User: The target is an ASCH domain-containing protein from the Rhizobium/Agrobacterium group.

Target sequence: MQNMIVADNHMASVENGTKTIAVRVGYCTVKPGPLEIRSASGCWPTTPVHVVSVQRKSISALSSDELSQSGFSNVNTLVKQLQPAHPCLSTDSDVTVINWKVAS

Starting minibinder: GAMSEAEAARLVNRLYRRSSRRTLLRIFRRLVRAFRRQNPRANRSARVRSDYSRDEIVQRMLLLFEGNAFLRREFRRIVRAQ

Computed backbone of the complex, before any changes:
Amino acid sequence: MQNMIVADNHMASVENGTKTIAVRVGYCTVKPGPLEIRSASGCWPTTPVHVVSVQRKSISALSSDELSQSGFSNVNTLVKQLQPAHPCLSTDSDVTVINWKVAS
Amino acid sequence: GAMSEAEAARLVNRLYRRSSRRTLLRIFRRLVRAFRRQNPRANRSARVRSDYSRDEIVQRMLLLFEGNAFLRREFRRIVRAQ
Repeated sequence: MQNMIVADNHMASVENGTKTIAVRVGYCTVKPGPLEIRSASGCWPTTPVHVVSVQRKSISALSSDELSQSGFSNVNTLVKQLQPAHPCLSTDSDVTVINWKVAS
Repeated sequence: GAMSEAEAARLVNRLYRRSSRRTLLRIFRRLVRAFRRQNPRANRSARVRSDYSRDEIVQRMLLLFEGNAFLRREFRRIVRAQ
């Protein structure tokens, strides 16, 4: 089963269903179907989800719903999270948007 | 002193270029132990897997540092002691 790693401080939101989108810079190998979400530390219980779509788009094309479901209030906060690993990131940069539903 | 997320990412990138998978994994395990001390609710029986690639270790390090100034300072201390 494919897996994806998220920051530990997002795991509660993944588990309760308020975070259903992850945004990754560049290419991502995640594809639709079952996915296990794991914390970066490995110290949080894993959460099974079902990926419903994987889309490539620019950061500027993210909707307010997509930002909210990724766990961010606005695009600037999202860019700030991503910039330490991607110093040249701008709102024109391409990202992979991974959308899921929590498995029942 | 404080260490920013950008400074930590630069140090991670230097470490990635200079270090074997074994060294990266050893440093990562020390960071997870520090994380557990900081977070009493963390699963104390969880084990760091031995099969992480170099890229996965670095990805996990960067994610641990997100919003966690304590771990960024621990990382700097650990690397300086190498």

All structures and binding effects discussed here are computed, not measured.

What does E56W/E66D do to the binder?

Model: Predicted binding is far weaker. E56, on helix 3, originally grazes target I5, and loop residue E66 hydrogen-bonds to target Q81. The shorter aspartate might not reach that partner, but the variant cannot be placed reliably, so the cause is uncertain. The starting design remains the running best.

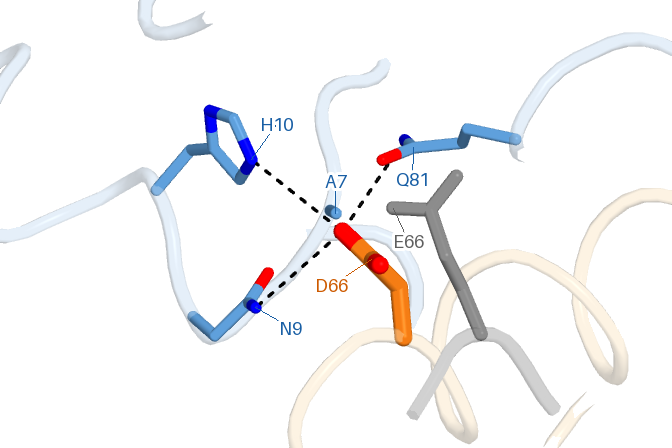
E66D beside target A7, N9, H10 and Q81, with the old side chain gray, the new one orange and target residues blue. Dashes in these pictures mark polar contacts in a single prediction; the description keeps to bonds found in a majority of the models.

User: What about G67D, in the same loop?

Model: Predicted binding is essentially unchanged. Glycine has no steady partner, whereas aspartate hydrogen-bonds to target N9, and binder L62 now meets target A85. These additions bring no evident benefit, so G67 stays.

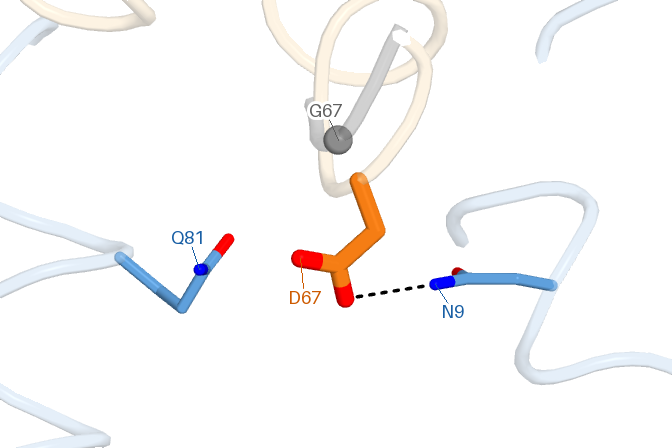
G67D with target N9 and Q81.

User: And A46T/E56D/L63K?

Model: It is much less likely to bind, by the model. L63, on helix 3, sits against target I5, V6, A7 and A40, while A46 and E56 only brush the target. The variant has no dependable bound arrangement. A charge on that nonpolar patch is a plausible cause, though not isolated.

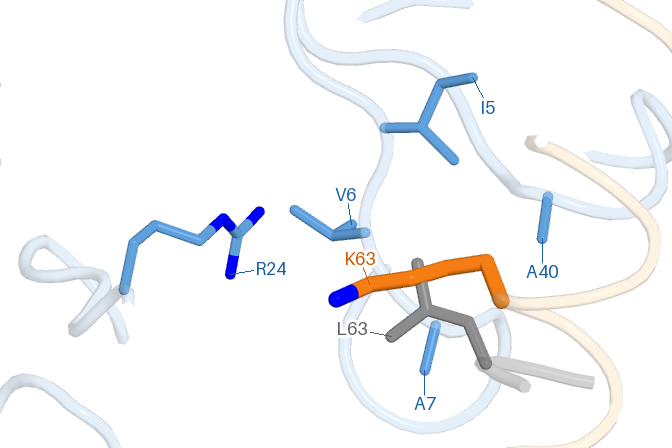
L63K with target I5, V6, A7, R24 and A40.

User: How does L64M, on helix 3, fare?

Model: It is predicted to boost binding and becomes the running best. Both side chains rest on target A40 and S41. Elsewhere, binder F35 and N39 gain contact with target W44, binder E66 reaches target A7, and binder R60 is no longer near the like-charged target R38. Flexible, unbranched methionine may let the surrounding interface settle better.

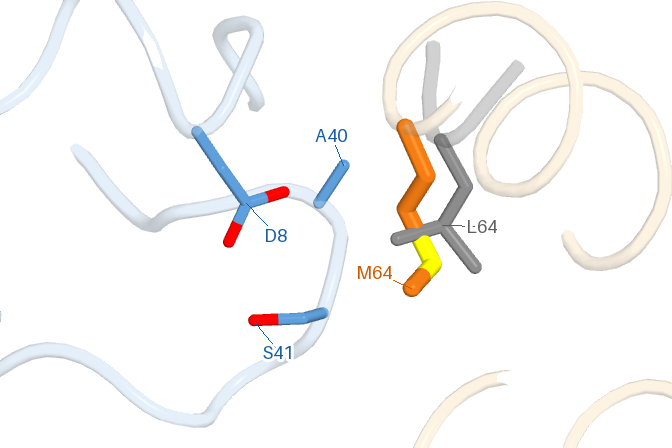
L64M with target D8, A40 and S41.

User: With M64 in place, what does F35H do on helix 2?

Model: The calculation strongly disfavors it. Phenylalanine lies against target D8, S41, C43 and W44. Histidine keeps S41 and C43 and hydrogen-bonds to D8, but both it and binder N39 lose target W44. The new bond apparently cannot make up for a larger, more hydrophobic ring.

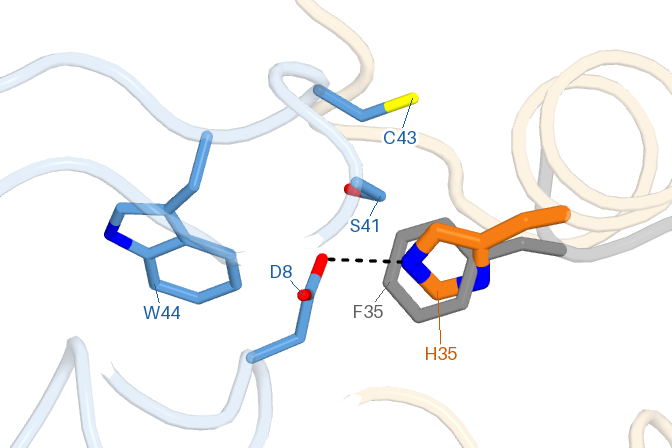
F35H with target D8, S41, C43 and W44.

User: What about E5L/F35Y?

Model: Predicted binding is stronger, and both replacements join the running best. On helix 1, position 5 trades a hydrogen bond to target Q81 for nonpolar contact with target P84. Y35 keeps the phenylalanine's partners and adds a hydrogen bond to target W44. Binder R41 gains a salt bridge with target E15, while binder N39 loses target W44. Either replacement could be responsible.

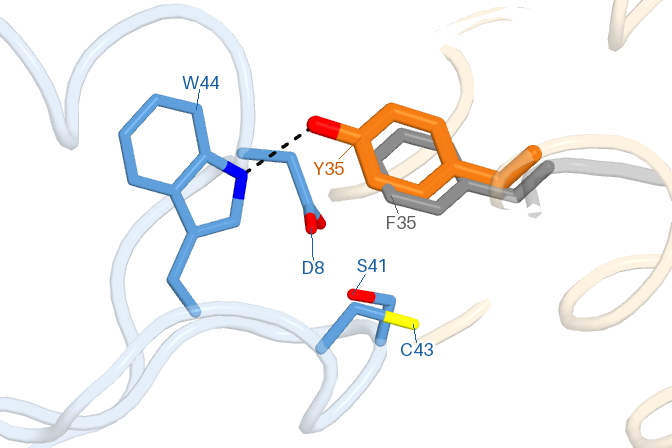
F35Y with target D8, S41, C43 and W44.

User: How does A46S/R60Y/L63Y compare?

Model: It is predicted to diminish binding sharply. S46 gains a hydrogen bond to the backbone of target G42, and Y63 gains one to target R24. Y60, on helix 3, still touches target I5 and A40 but lacks arginine's bond to the A40 backbone, and binder R41 loses target E15 and W44. Those losses may outweigh the gains.

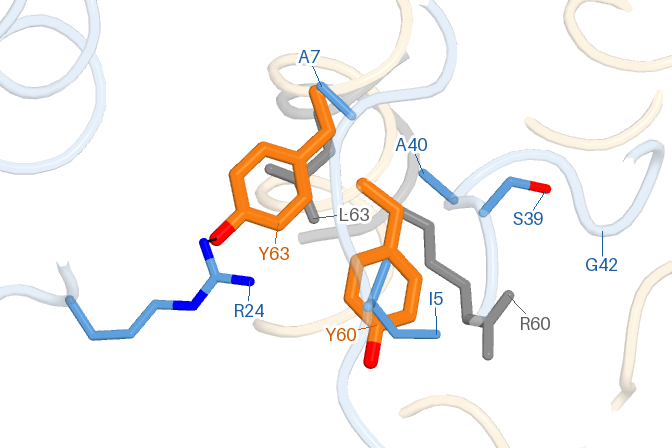
R60Y/L63Y with target I5, A7, R24, S39, A40 and G42.

User: And Y16R/F28Y/R36K?

Model: The calculation favors it, making it the running best. On helix 2, F28 only skims target A40 and S41, whereas tyrosine's hydroxyl can reach the A40 backbone and form a hydrogen bond. Position 16 has no steady partner either way, and K36 touches target C43 as arginine does. The new bond is the likeliest explanation, but F28Y is not tested alone.

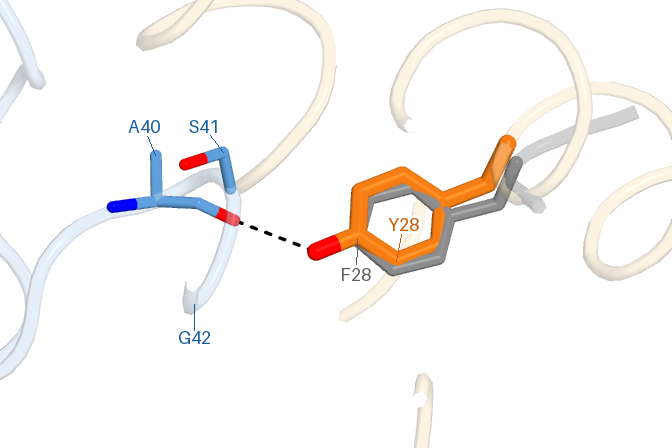
F28Y with target A40, S41 and G42.

User: What happens with N43Y/E56L/R60I?

Model: Predicted binding is much weaker. Loop residue 43 keeps its backbone hydrogen bond with target C43, but now leans on target P45. L56 loses the faint touch of target I5. I60 stays against target I5 and A40, yet its side chain cannot hydrogen-bond to the A40 backbone, which may be the main cost. Binder L63 also loses target A40.

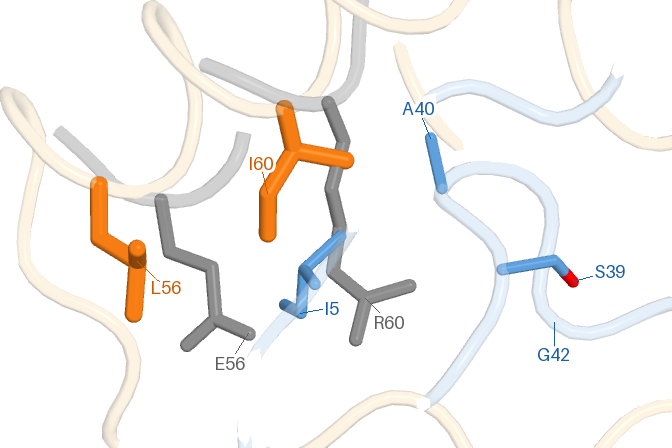
E56L/R60I with target I5, S39, A40 and G42.

User: What about K36T/R60K?

Model: This variant is less likely to bind, by the model. T36 preserves contact with target C43, but K60 loses the backbone bond and only grazes target I5, S39 and A40. This suggests that arginine's reach and hydrogen-bonding group matter beyond its charge.

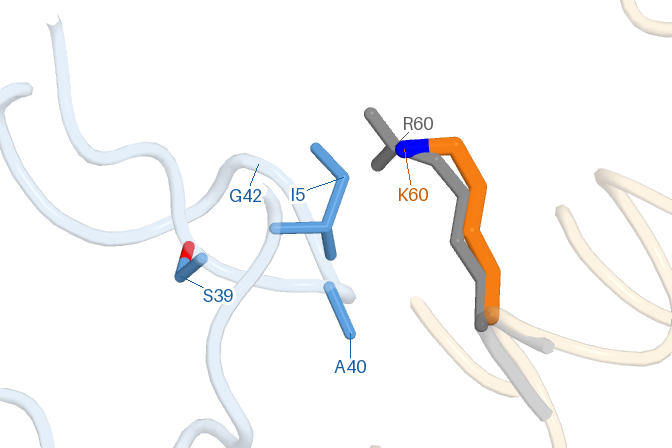
R60K with target I5, S39, A40 and G42.

User: And Y35I/A46P/M64L?

Model: It is heavily disfavored by the calculation. The binder shifts, with I35 retaining only target S41, L64 retaining only target A40, and P46 brushing target I5 instead of G42 and C43. The backbone bonds from binder N43 to target C43 and binder E66 to target N9 disappear. Ring loss, a proline-stiffened loop and the return to leucine could all contribute.

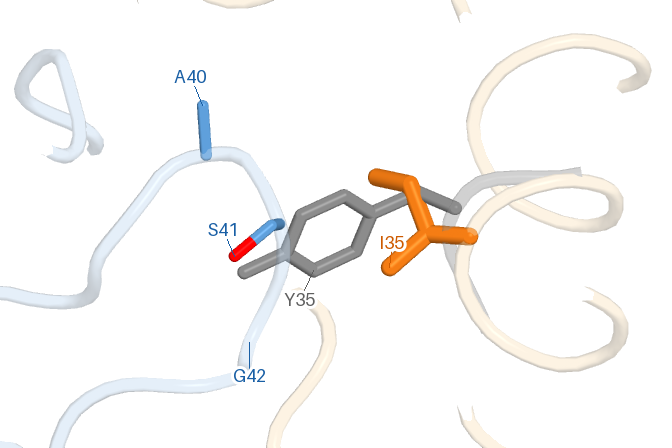
Y35I with target A40, S41 and G42, the old binder overlaid on the new pose.

User: What does R30L do, on helix 2?

Model: Predicted binding stays about level. Neither side chain steadily touches the target, which may explain it. Binder R60 gains a bond to the backbone of target S39, but binder R49 and R60 approach the like-charged target R38, and binder L63 loses target A40. R30 stays.

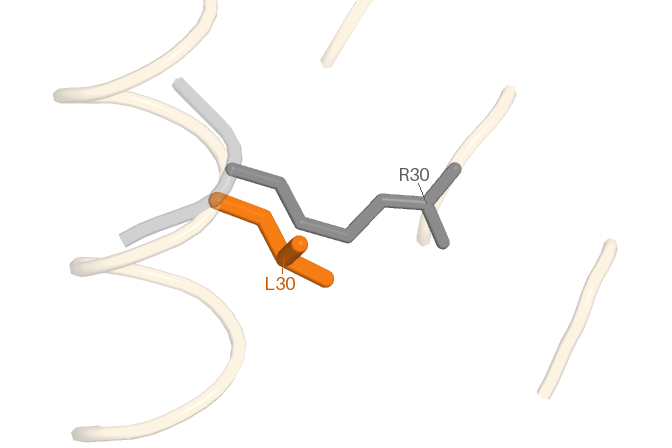
R30L, with no target residue near enough to draw.

User: How about A46Y/E56L/E66N?

Model: It is predicted to diminish binding. Y46 makes firmer contact with target G42, while L56 no longer grazes target I5. N66 keeps target Q81 and the backbone bond to target N9, but loses target A7. Glutamate's length or charge may help, although the other replacements cloud that reading.

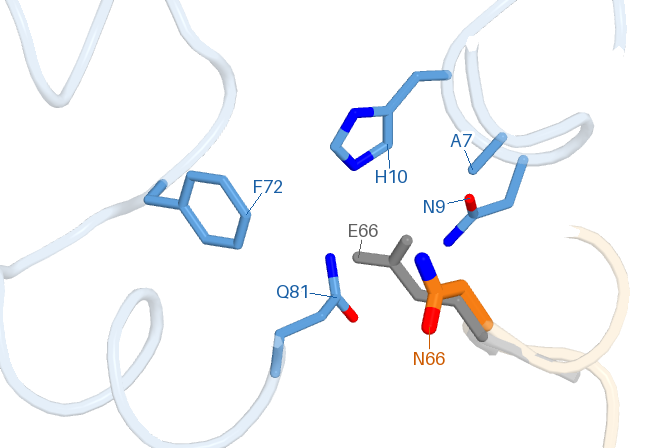
E66N with target A7, N9, H10, F72 and Q81.

User: And Y35I/E66D?

Model: The model makes this pair far less likely to bind. I35 touches only target C43, giving up D8, S41 and the hydrogen bond to W44. D66 keeps the backbone bond to target N9 but loses A7 and Q81. Both side chains seem too short to cover their sites.

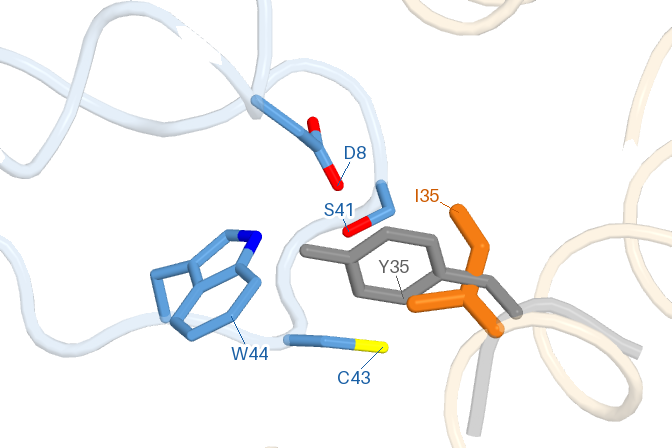
Y35I with target D8, S41, C43 and W44.

User: What comes of L5Y/M64Y?

Model: Predicted binding is far weaker. In the running best, L5 rests on target P84 and M64 on target A40 and S41. Rigid rings might crowd these spots, but the variant's placement is too uncertain for contacts to explain the result.

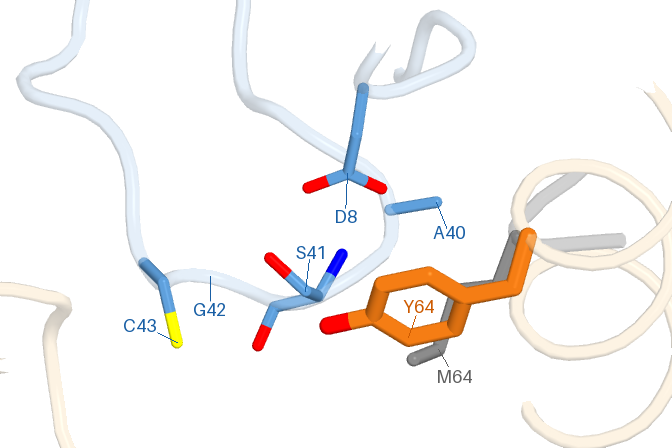
M64Y with target D8, A40, S41, G42 and C43, the variant overlaid on the earlier design's pose.

User: How does Y28T/E56I/L63W fare?

Model: The calculation strongly disfavors it. T28 loses the bond to the backbone of target A40, and neither it nor I56 has a steady partner. W63 keeps target I5 and A7 but exchanges A40 for R24. A looser hold on target A40 may be the cost, despite a new hydrogen bond from binder Y35 to target D8.

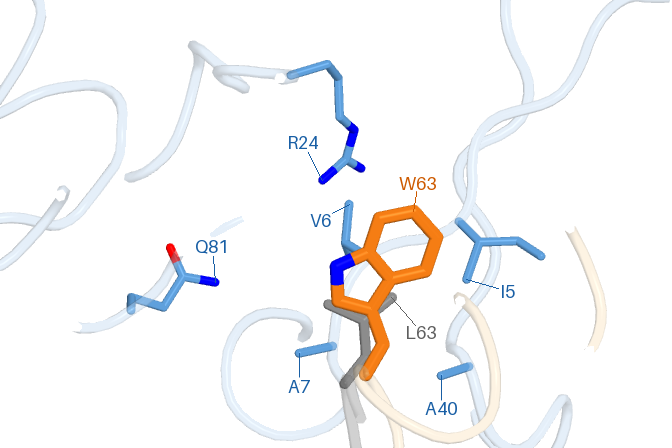
L63W with target I5, V6, A7, R24, A40 and Q81.

User: What about A9E, on helix 1?

Model: Predicted binding is weaker. Both residues touch target P84, while binder L63 loses target A40. A small nonpolar side chain probably suits the proline ring better than a carboxylate, which prefers water.

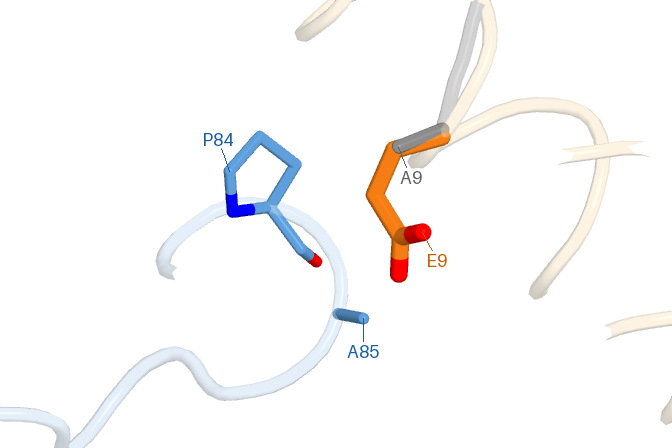
A9E with target P84 and A85.

User: And N43Q/L63G?

Model: The calculation finds little difference, so the running best stands. Q43 keeps the backbone bond with target C43 and leans on target P45. G63 only skims target A7, D8 and A40, but binder Q59 takes up target I5 and binder E66 hydrogen-bonds to target H10. These gains may offset the missing leucine.

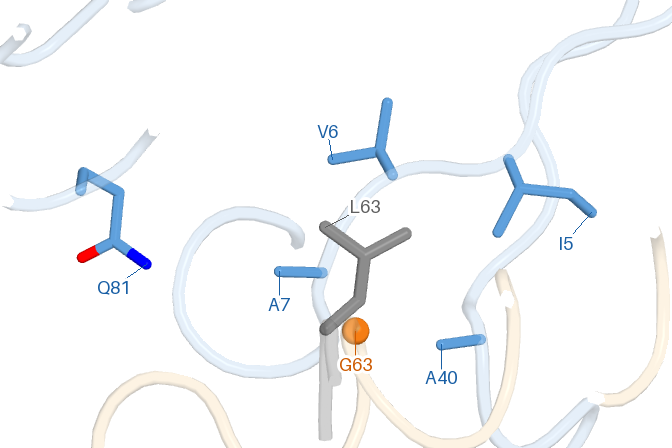
L63G with target I5, V6, A7, A40 and Q81.

User: Which design is best overall?

Model: The one carrying E5L/Y16R/F28Y/F35Y/R36K/L64M. Its predicted binding is far stronger than the starting design's, and its interface is modelled with confidence.

Final sequence: GAMSLAEAARLVNRLRRRSSRRTLLRIYRRLVRAYKRQNPRANRSARVRSDYSRDEIVQRMLLMFEGNAFLRREFRRIVRAQ

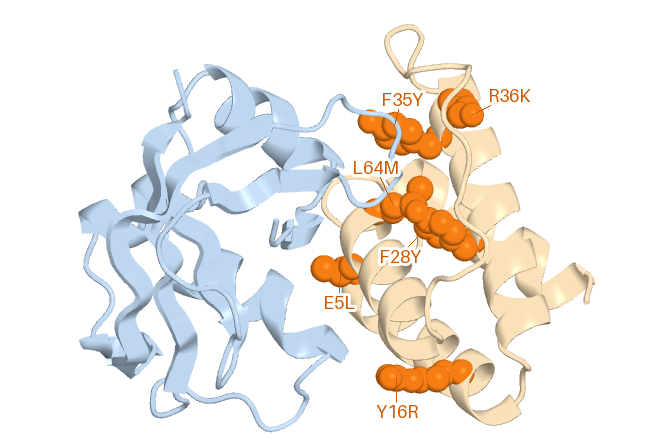
The final complex, with the target pale blue, the binder pale orange and side chains that differ from the start as orange spheres.

User: What does this target want from a binder?

Model: The predictions favor a close fit around the target loop from A40 to W44, with hydrogen bonds to its backbone. Binder Y28 and R60 bond to target A40, while binder position 43 pairs with target C43 through its own backbone, which may leave its side chain freer to vary. Position 35 appears to need a large aromatic ring, with tyrosine in the best design, and position 64 favors methionine over leucine.

Around that core, the predictions favor nonpolar binder L5 and A9 against target P84, and the long E66 against target A7 and Q81. Binder L63 covers target I5 and A7, although glycine is tolerated there alongside N43Q.

Histidine at 35 and glutamate at 9 are each disfavored alone. Combined replacements also argue against isoleucine at 35, losing R60, shortening Y28 or E66, lysine or bulky rings at 63, and tyrosine at 64. An extra hydrogen bond does not by itself strengthen predicted binding, and the favored designs add theirs while keeping the core contacts.